Designing a minibinder against a ChsH2 OB-fold protein

The target is a ChsH2 C-terminal OB-fold domain-containing protein from Actinomycetota: MSGTSSHSLKNGVFVAPLEVAFPYKRTVGTLLSRFFTSLQKCHLEGTRGSDGRVYFPPAEFDPLTGAQLDEWVTLPDTGTVTTWAWQAIPEDGQPLAHPFAWALITLDGADVPILHAVDALRSDRIATGTRVKVRWAQERIGGITDIACFDLLGGA

The starting binder has 70 residues: DDEEFREFFLKKFSPPALKLLKRALRELGFDASPANRERAYRYLKNFVSYYFPGPDADKAAEYLLDALRR

Computed backbone of the complex, before any changes:
């Protein structure tokens, strides 16, 4: 319980606070702490809403009712691209420094997509239905950047 | 500052990413229409909390909601 929070305030939000726009001295809540700790261990967890939807990343509050969610669901690190858009010229602070696809990716077992990058190499290698797998950051800090991007499943 | 936040946010989530987020909201039934404003706000707040914990998450969610309504 002591201050061994796995969440590092060194996530991209805080690394380049772009000056004073993002005060970060507040602590994260219990849900974010658990989620970030699990990411650091290469584990994926979502939360289940009142209508049975599984949210990933986990939602602290149900979008439908506003109630705090507390049912955790373990998820695999594979998923499916539902739609995508090519990022031909990456910007600073984006997940990859070379061209990639922004994609909506629904993890197996989740009902809500995550928006993240797919390292597809070329824009003709990704389509609706493309299977993908999490690429974990080699050095994980307990934050969203521990998911470095997604790779094409089967060898990319 | 809202303008500084907007510029940072737009660099992080370029127009292609924002377009995808708008589509995700619509497909989930949380589009930013007036009838869904509360649901869309809650979803967007969950979404941005992973990047902007604390009080700035409310501002980020409000910015996203307004940007996605256009």
């Amino acid at each position: 319980m002591s201050g061994t929070s796995s969440h590092s305030l060194k996530n991209g939000v805080f690394v380049a606070p772009l000056e004073v726009a993002f005060p970060y001295k507040r602590t994260v809540g219990t849900l974010l702490s658990r989620f970030f700790t699990s990411l650091q261990k290469c584990h994926l967890e979502g939360t289940r809403g009142s209508d049975g939807r599984v949210y990933f990343p986990p939602a602290e509050f149900d979008p439908l009712t506003g109630a705090q969610l507390d049912e955790w669901v373990t998820l695999p690190d594979t998923g499916t691209v539902t739609t995508w858009a090519w990022q031909a010229i990456p910007e600073d602070g984006q997940p990859l420094a070379h061209p990639f696809a922004w994609a909506l990716i629904t993890l197996d077992g989740a009902d809500v997509p995550i928006l993240h990058a797919v390292d597809a190499l070329r824009s003709d290698r990704i389509a609706t239905g493309t299977r993908v797998k999490v690429r974990w950051a080699q050095e994980r800090i307990g934050g969203i950047t521990d998911i470095a991007c997604f790779d094409l499943l089967g060898g990319a | 500052d809202d303008e500084e936040f907007r510029e940072f946010f737009l660099k992080k989530f370029s127009p292609p990413a924002l377009k995808l987020l708008k589509r995700a909201l619509r497909e989930l039934g949380f589009d930013a229409s007036p009838a869904n404003r509360e649901r869309a706000y809650r979803y967007l707040k969950n979404f941005v909390s992973y990047y902007f914990p604390g009080p700035d998450a409310d501002k980020a969610a409000e910015y996203l909601l307004d940007a996605l309504r256009r």

Binder helix 2 lies on a mostly hydrophobic strand surface around target A85, W102, L104 and L115. Helix 3 follows the target's P57–G66 loop and ends near target F35, F36 and I144. All structures and binding effects here are computed, and none is measured. Each step modifies the baseline, meaning the best design so far, and substitutions are always in the binder.

1. The step is K11T, L20Y and Y43W. K11 grazes the target, L20 nestles among target A85, W102, L104 and L115, and Y43 rests on target P63 and V112. Introducing these substitutions sharply lowers predicted affinity. No reliable pose emerges, possibly because the larger rings cannot fit where L20 and Y43 sit.

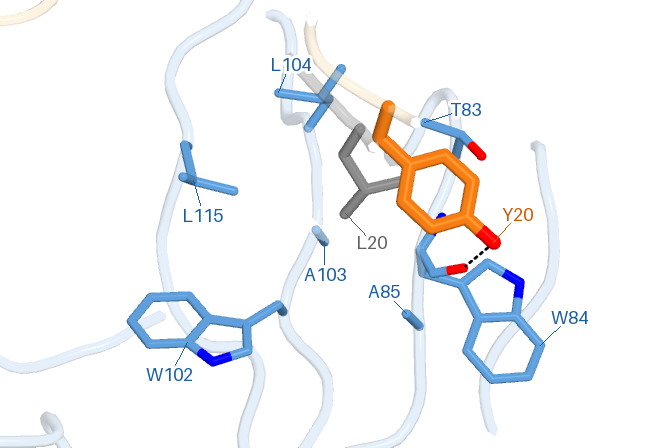
L20Y near target A85, W102, L104 and L115, with the old side chain gray, the new one orange and target residues blue. Only one of the repeated predictions is pictured each time, with dashes for its possible hydrogen bonds; some don't hold up in repeat predictions, and the text doesn't count them.

2. Next come F8S, F30V and Y51W. F8 has no stable contact, F30 touches target P63 and L64, and Y51 touches target I144. The variant is predicted to bind about as strongly as the baseline and is not kept. In a shifted pose, W51 adds target P95, W102 and H116 and hydrogen-bonds to the target L115 backbone, while V30 loses the loop. Gains and losses may cancel.

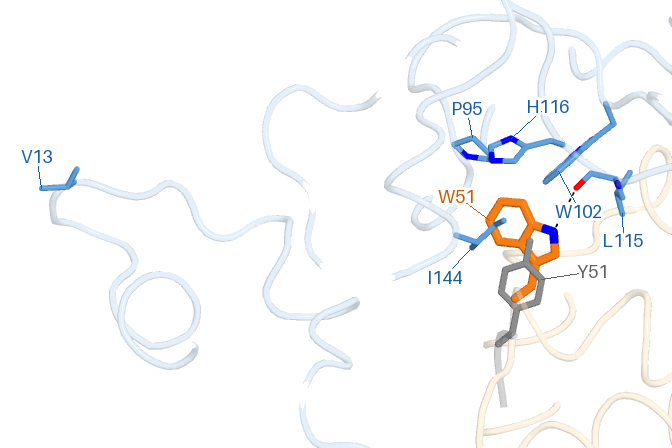
Y51W near target P95, W102, H116 and I144.

3. This step makes F5Y, S14Q and N46M. F5 is off the interface, S14 hydrogen-bonds to target Q87 and W102, and N46 to the backbone of target E60 and F61. Next to the baseline, the variant binds worse in the model. The pose moves, Q14 keeps only the Q87 bond, and M46 merely touches target A59. Methionine cannot replace an amide's hydrogen bonds, which may contribute.

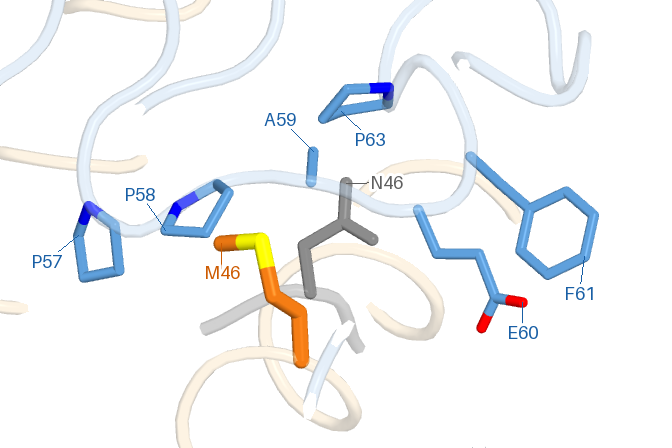
N46M beside target A59, E60 and F61.

4. Now take F8W, P16I and R39L. F8 has no steady partner, P16 skims the strands, and R39 lies against target P63 and L64. In predicted binding, the advantage goes to the baseline. I16 meets target A85, Q87 and W102, but S14 and L20 lose contacts there, and L39 keeps only P63. Isoleucine may be crowding its neighbors.

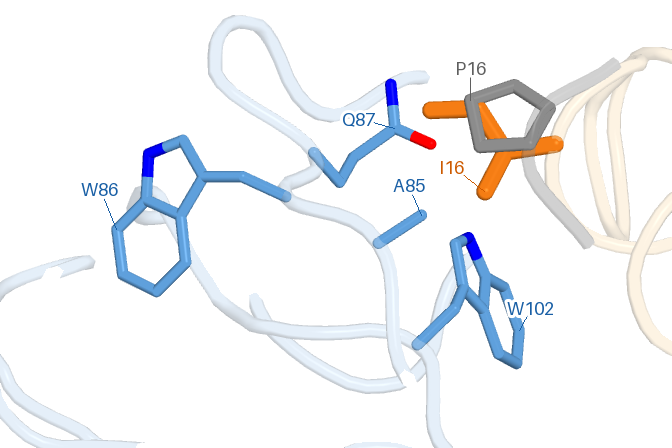
P16I near target A85, W86, Q87 and W102.

5. The substitutions are F5W, L20V and R23L. F5 is off the interface, L20 sits on the strands, and R23 touches target T83. Introducing them leaves predicted affinity about the same, so the baseline stands. V20 retains all of leucine's partners except target T83, which L23 still touches. A smaller aliphatic side chain seems tolerable at 20.

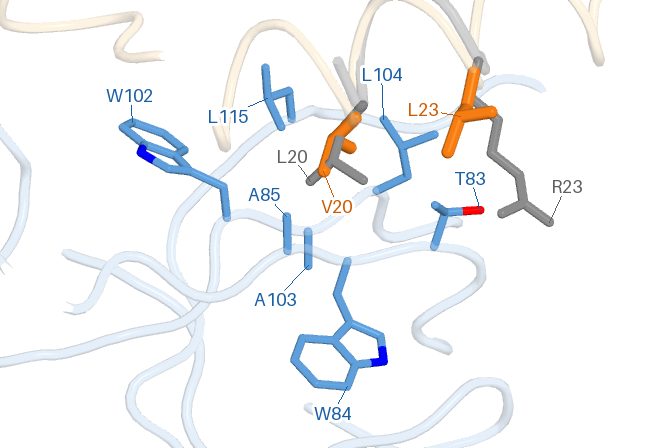
L20V and R23L over target T83, A85, W102 and L104.

6. This step pairs Y50V with Y51W. Y50 contacts target L32, F35, F36, P57 and I144 and hydrogen-bonds to the target P58 backbone, while Y51 touches only I144. The variant is predicted to bind more strongly and becomes the baseline. V50 sits against target F35, P57 and I144, and W51 against target H116 and I144. The pose shifts, letting the K12 and F13 backbones bond to target Q94 and W102. Since Y51W only tied in step 2, either valine helps the indole settle or the earlier companions masked a benefit.

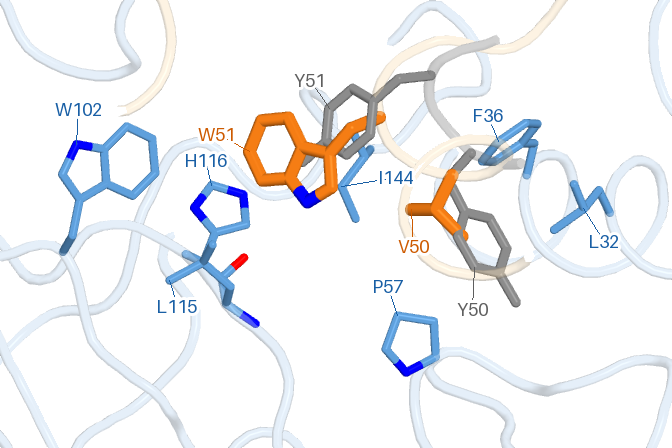
Y50V and Y51W among target F36, P57, H116 and I144.

7. Next are R42I, W51F and P53I. R42 hydrogen-bonds to the target P63 backbone, W51 touches target H116 and I144, and P53 touches target F36. Compared with the baseline, the variant is expected to bind worse. I42 contacts target F61 and P63 without the bond, F51 loses H116, and I53 only brushes F36. Any of these losses could matter.

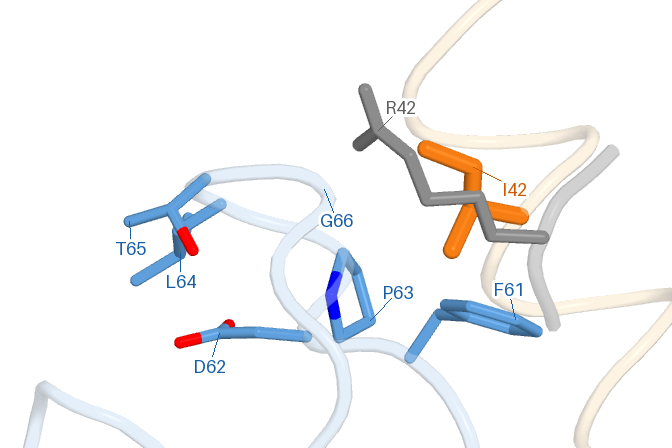
R42I beside target F61, P63 and G66.

8. Here the changes are R39M, S49A and K59M. R39 rests on target P63 and L64, S49 grazes target L32 and F36, and K59 has no stable contact. The prediction favors the baseline. The pose shifts, M39 retains only L64, and the F13 backbone loses its bond to target W102. A looser hold on the loop is one possible cause.

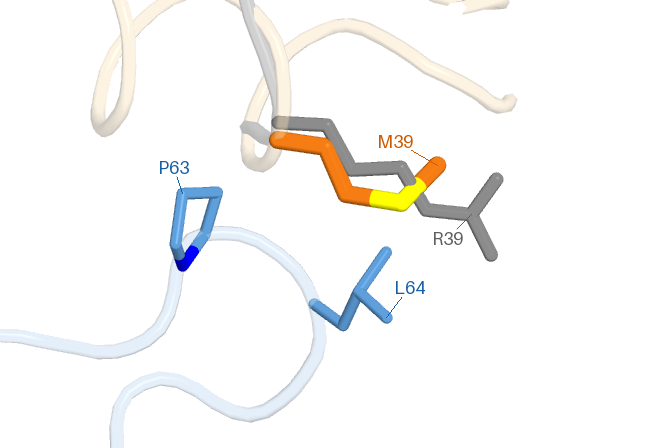
R39M beside target P63 and L64.

9. This step combines S14R and L21F. S14 hydrogen-bonds to target Q87, and L21 just reaches target L115. Introducing the pair lowers predicted affinity. R14 forms a salt bridge with target E91 and F21 settles on L115, but the Q87 bond disappears, as do bonds from K12 and F13 to target G93 and W102. A long side chain at 14 may disturb this binder loop.

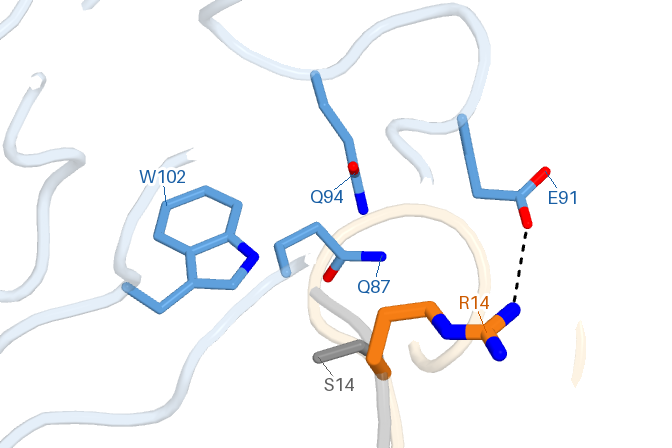
S14R near target Q87, E91, Q94 and W102.

10. Now consider F13H and F52Q. F13 lies on target W102 and L115, its backbone bonded to W102, while F52 has no steady partner. The variant is computed to bind about as strongly as the baseline, which stays. Neither new residue holds a contact, but A17 and L20 gain packing on the strands, perhaps compensating.

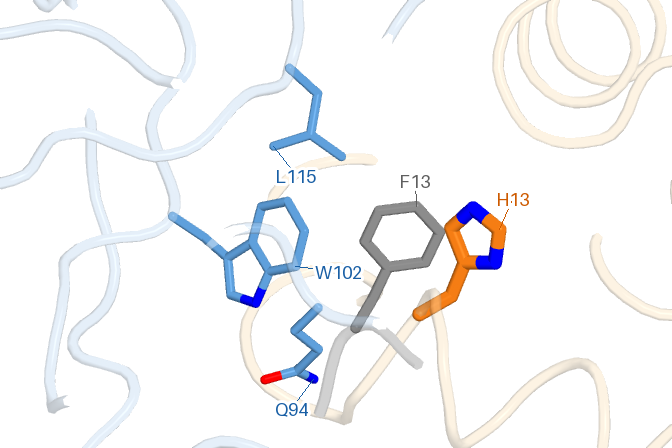
F13H near target Q94, W102 and L115.

11. The substitutions are E27K and K59R. E27 hydrogen-bonds to target T82 and touches target P113, and K59 is off the interface. Next to the baseline, modelled binding is worse. Neither new side chain engages the target. Lysine cannot accept a hydrogen bond as glutamate can, which may explain part of the loss.

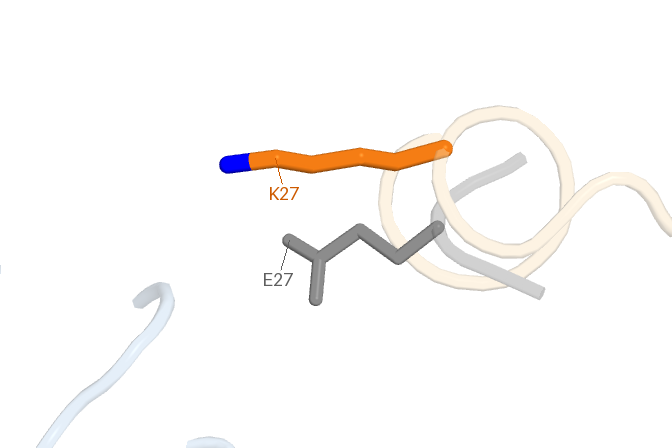
E27K, with the old binder laid onto the new pose and no target residue close enough to draw.

12. This step makes R39Q, R42A and Y63V. Both arginines lie on the loop around target P63, with R42 bonded to its backbone, while binder Y63 has no stable contact. The baseline has a large predicted advantage. Q39 keeps target P63 and L64, but A42 loses the loop entirely. That is the likeliest cause, although V63 could also affect the binder's fold.

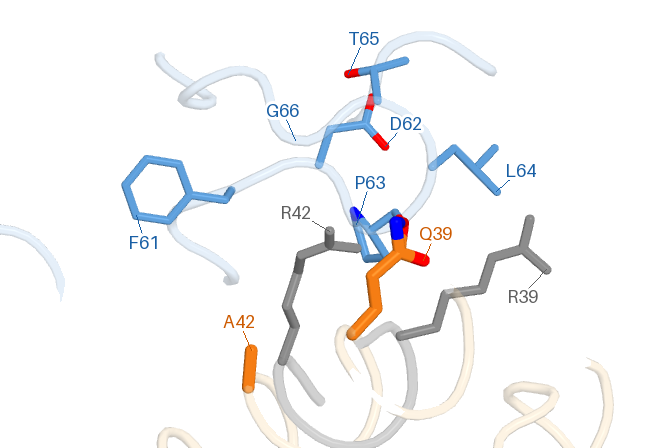
R42A and R39Q along target P63, L64 and G66.

13. Next come E7A, L21F and F47Q. E7 is off the interface, L21 grazes target L115, and F47 rests against it. Introducing these raises predicted affinity, and the variant becomes the baseline. F21 now covers L115, Q47 hydrogen-bonds to the target P113 backbone, and A17 and L20 gain strand contacts. L21F also appeared in the losing step 9, so context matters: here it plausibly takes over the hydrophobic job while position 47 supplies a polar partner.

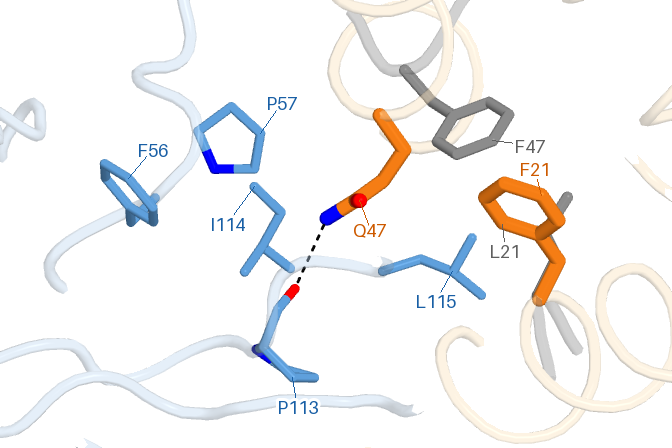
F47Q and L21F near target P113, I114 and L115.

14. The changes are R23K, N36T and R39Q. R23 touches target T83, N36 has no steady partner, and R39 touches target P63 and L64. The variant is predicted to bind less strongly than the baseline. K23 only skims T83, and Q39 keeps both partners. These small contact changes do not clearly explain the result.

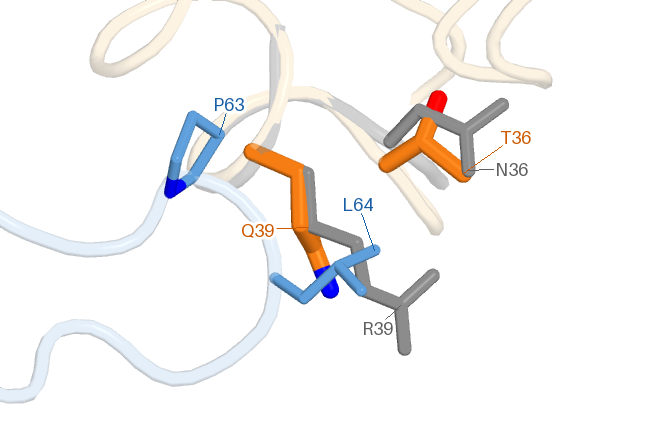
R39Q and N36T with target P63 and L64.

15. This step pairs S14R with S33A. S14 hydrogen-bonds to target Q87, and S33 has no stable contact. Against the baseline, the variant is expected to bind worse. R14 again trades that bond for a salt bridge to target E91, while P16, A17 and L20 lose strand contacts. With steps 3 and 9, this suggests position 14 should stay small.

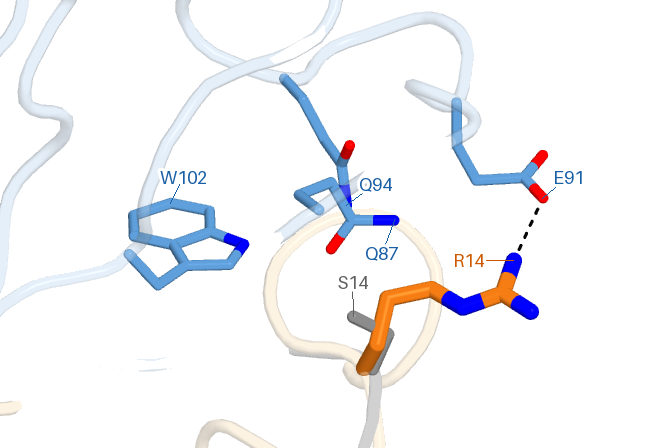
S14R beside target Q87 and E91.

16. Now take E27H, L28Y and Y43R. In this baseline E27 grazes target T83 and L104, L28 grazes target R53 and V112, and Y43 rests on target P63. Predicted binding favors the baseline. H27 and Y28 make little or no contact, and R43 sits near target R53, where the like charges probably repel.

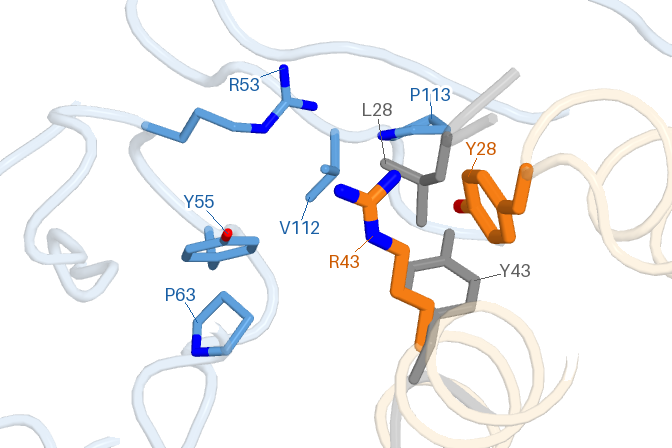
Y43R and L28Y near target R53, P63, V112 and P113.

17. The substitutions are F13I, R42F and W51S. F13 touches target W102, R42 bonds to the backbone of target D62 and P63, and W51 contacts target P95, W102, H116 and I144. Introducing them greatly lowers predicted affinity. I13 disengages, F42 lies on the loop without hydrogen bonds, and S51 hardly reaches the target. Losing F13's contacts was tolerated in step 10, so positions 42 and 51 are the stronger suspects.

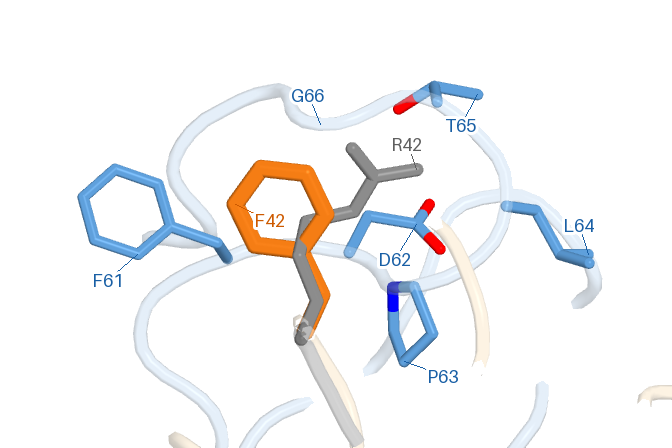
R42F beside target F61, D62, P63 and G66.

The best design is that of step 13, carrying E7A, L21F, F47Q, Y50V and Y51W, and it is predicted to bind far better than the start: DDEEFRAFFLKKFSPPALKLFKRALRELGFDASPANRERAYRYLKNQVSVWFPGPDADKAAEYLLDALRR

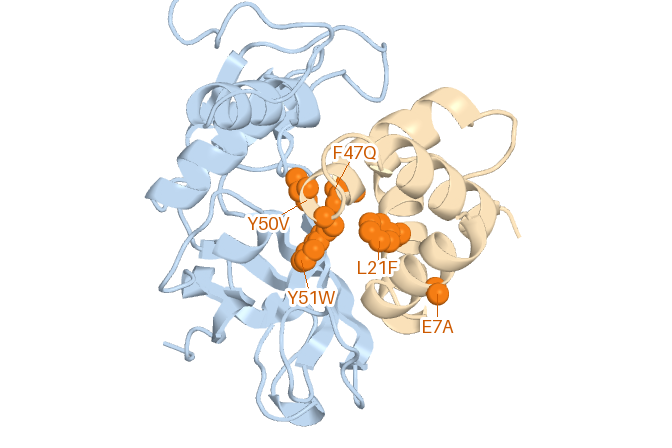
The final complex, with the target pale blue, the binder pale orange and side chains that differ from the start as orange spheres.

The predictions favor hydrophobic anchors on both helices, although every step changed several residues and individual roles remain inferences. Helix 2 suits leucine or valine at 20 on the strands, with F21 covering target L115 when paired with Q47. Helix 3 suits a compact V50 against target F35, F36 and P57, beside a large W51 spanning target P95, W102, H116 and I144.

Around these anchors, the predictions favor well-placed polar groups: a small S14 bonding to target Q87, R42 to the backbone of target D62 and P63, and Q47 to the target P113 backbone. R39 is worth keeping against the loop, as every variant replacing it fares worse. They argue against a bulky ring at 20, long side chains at 14, shrinking W51, nonpolar replacements for R42, and a positive charge at 43 beside target R53.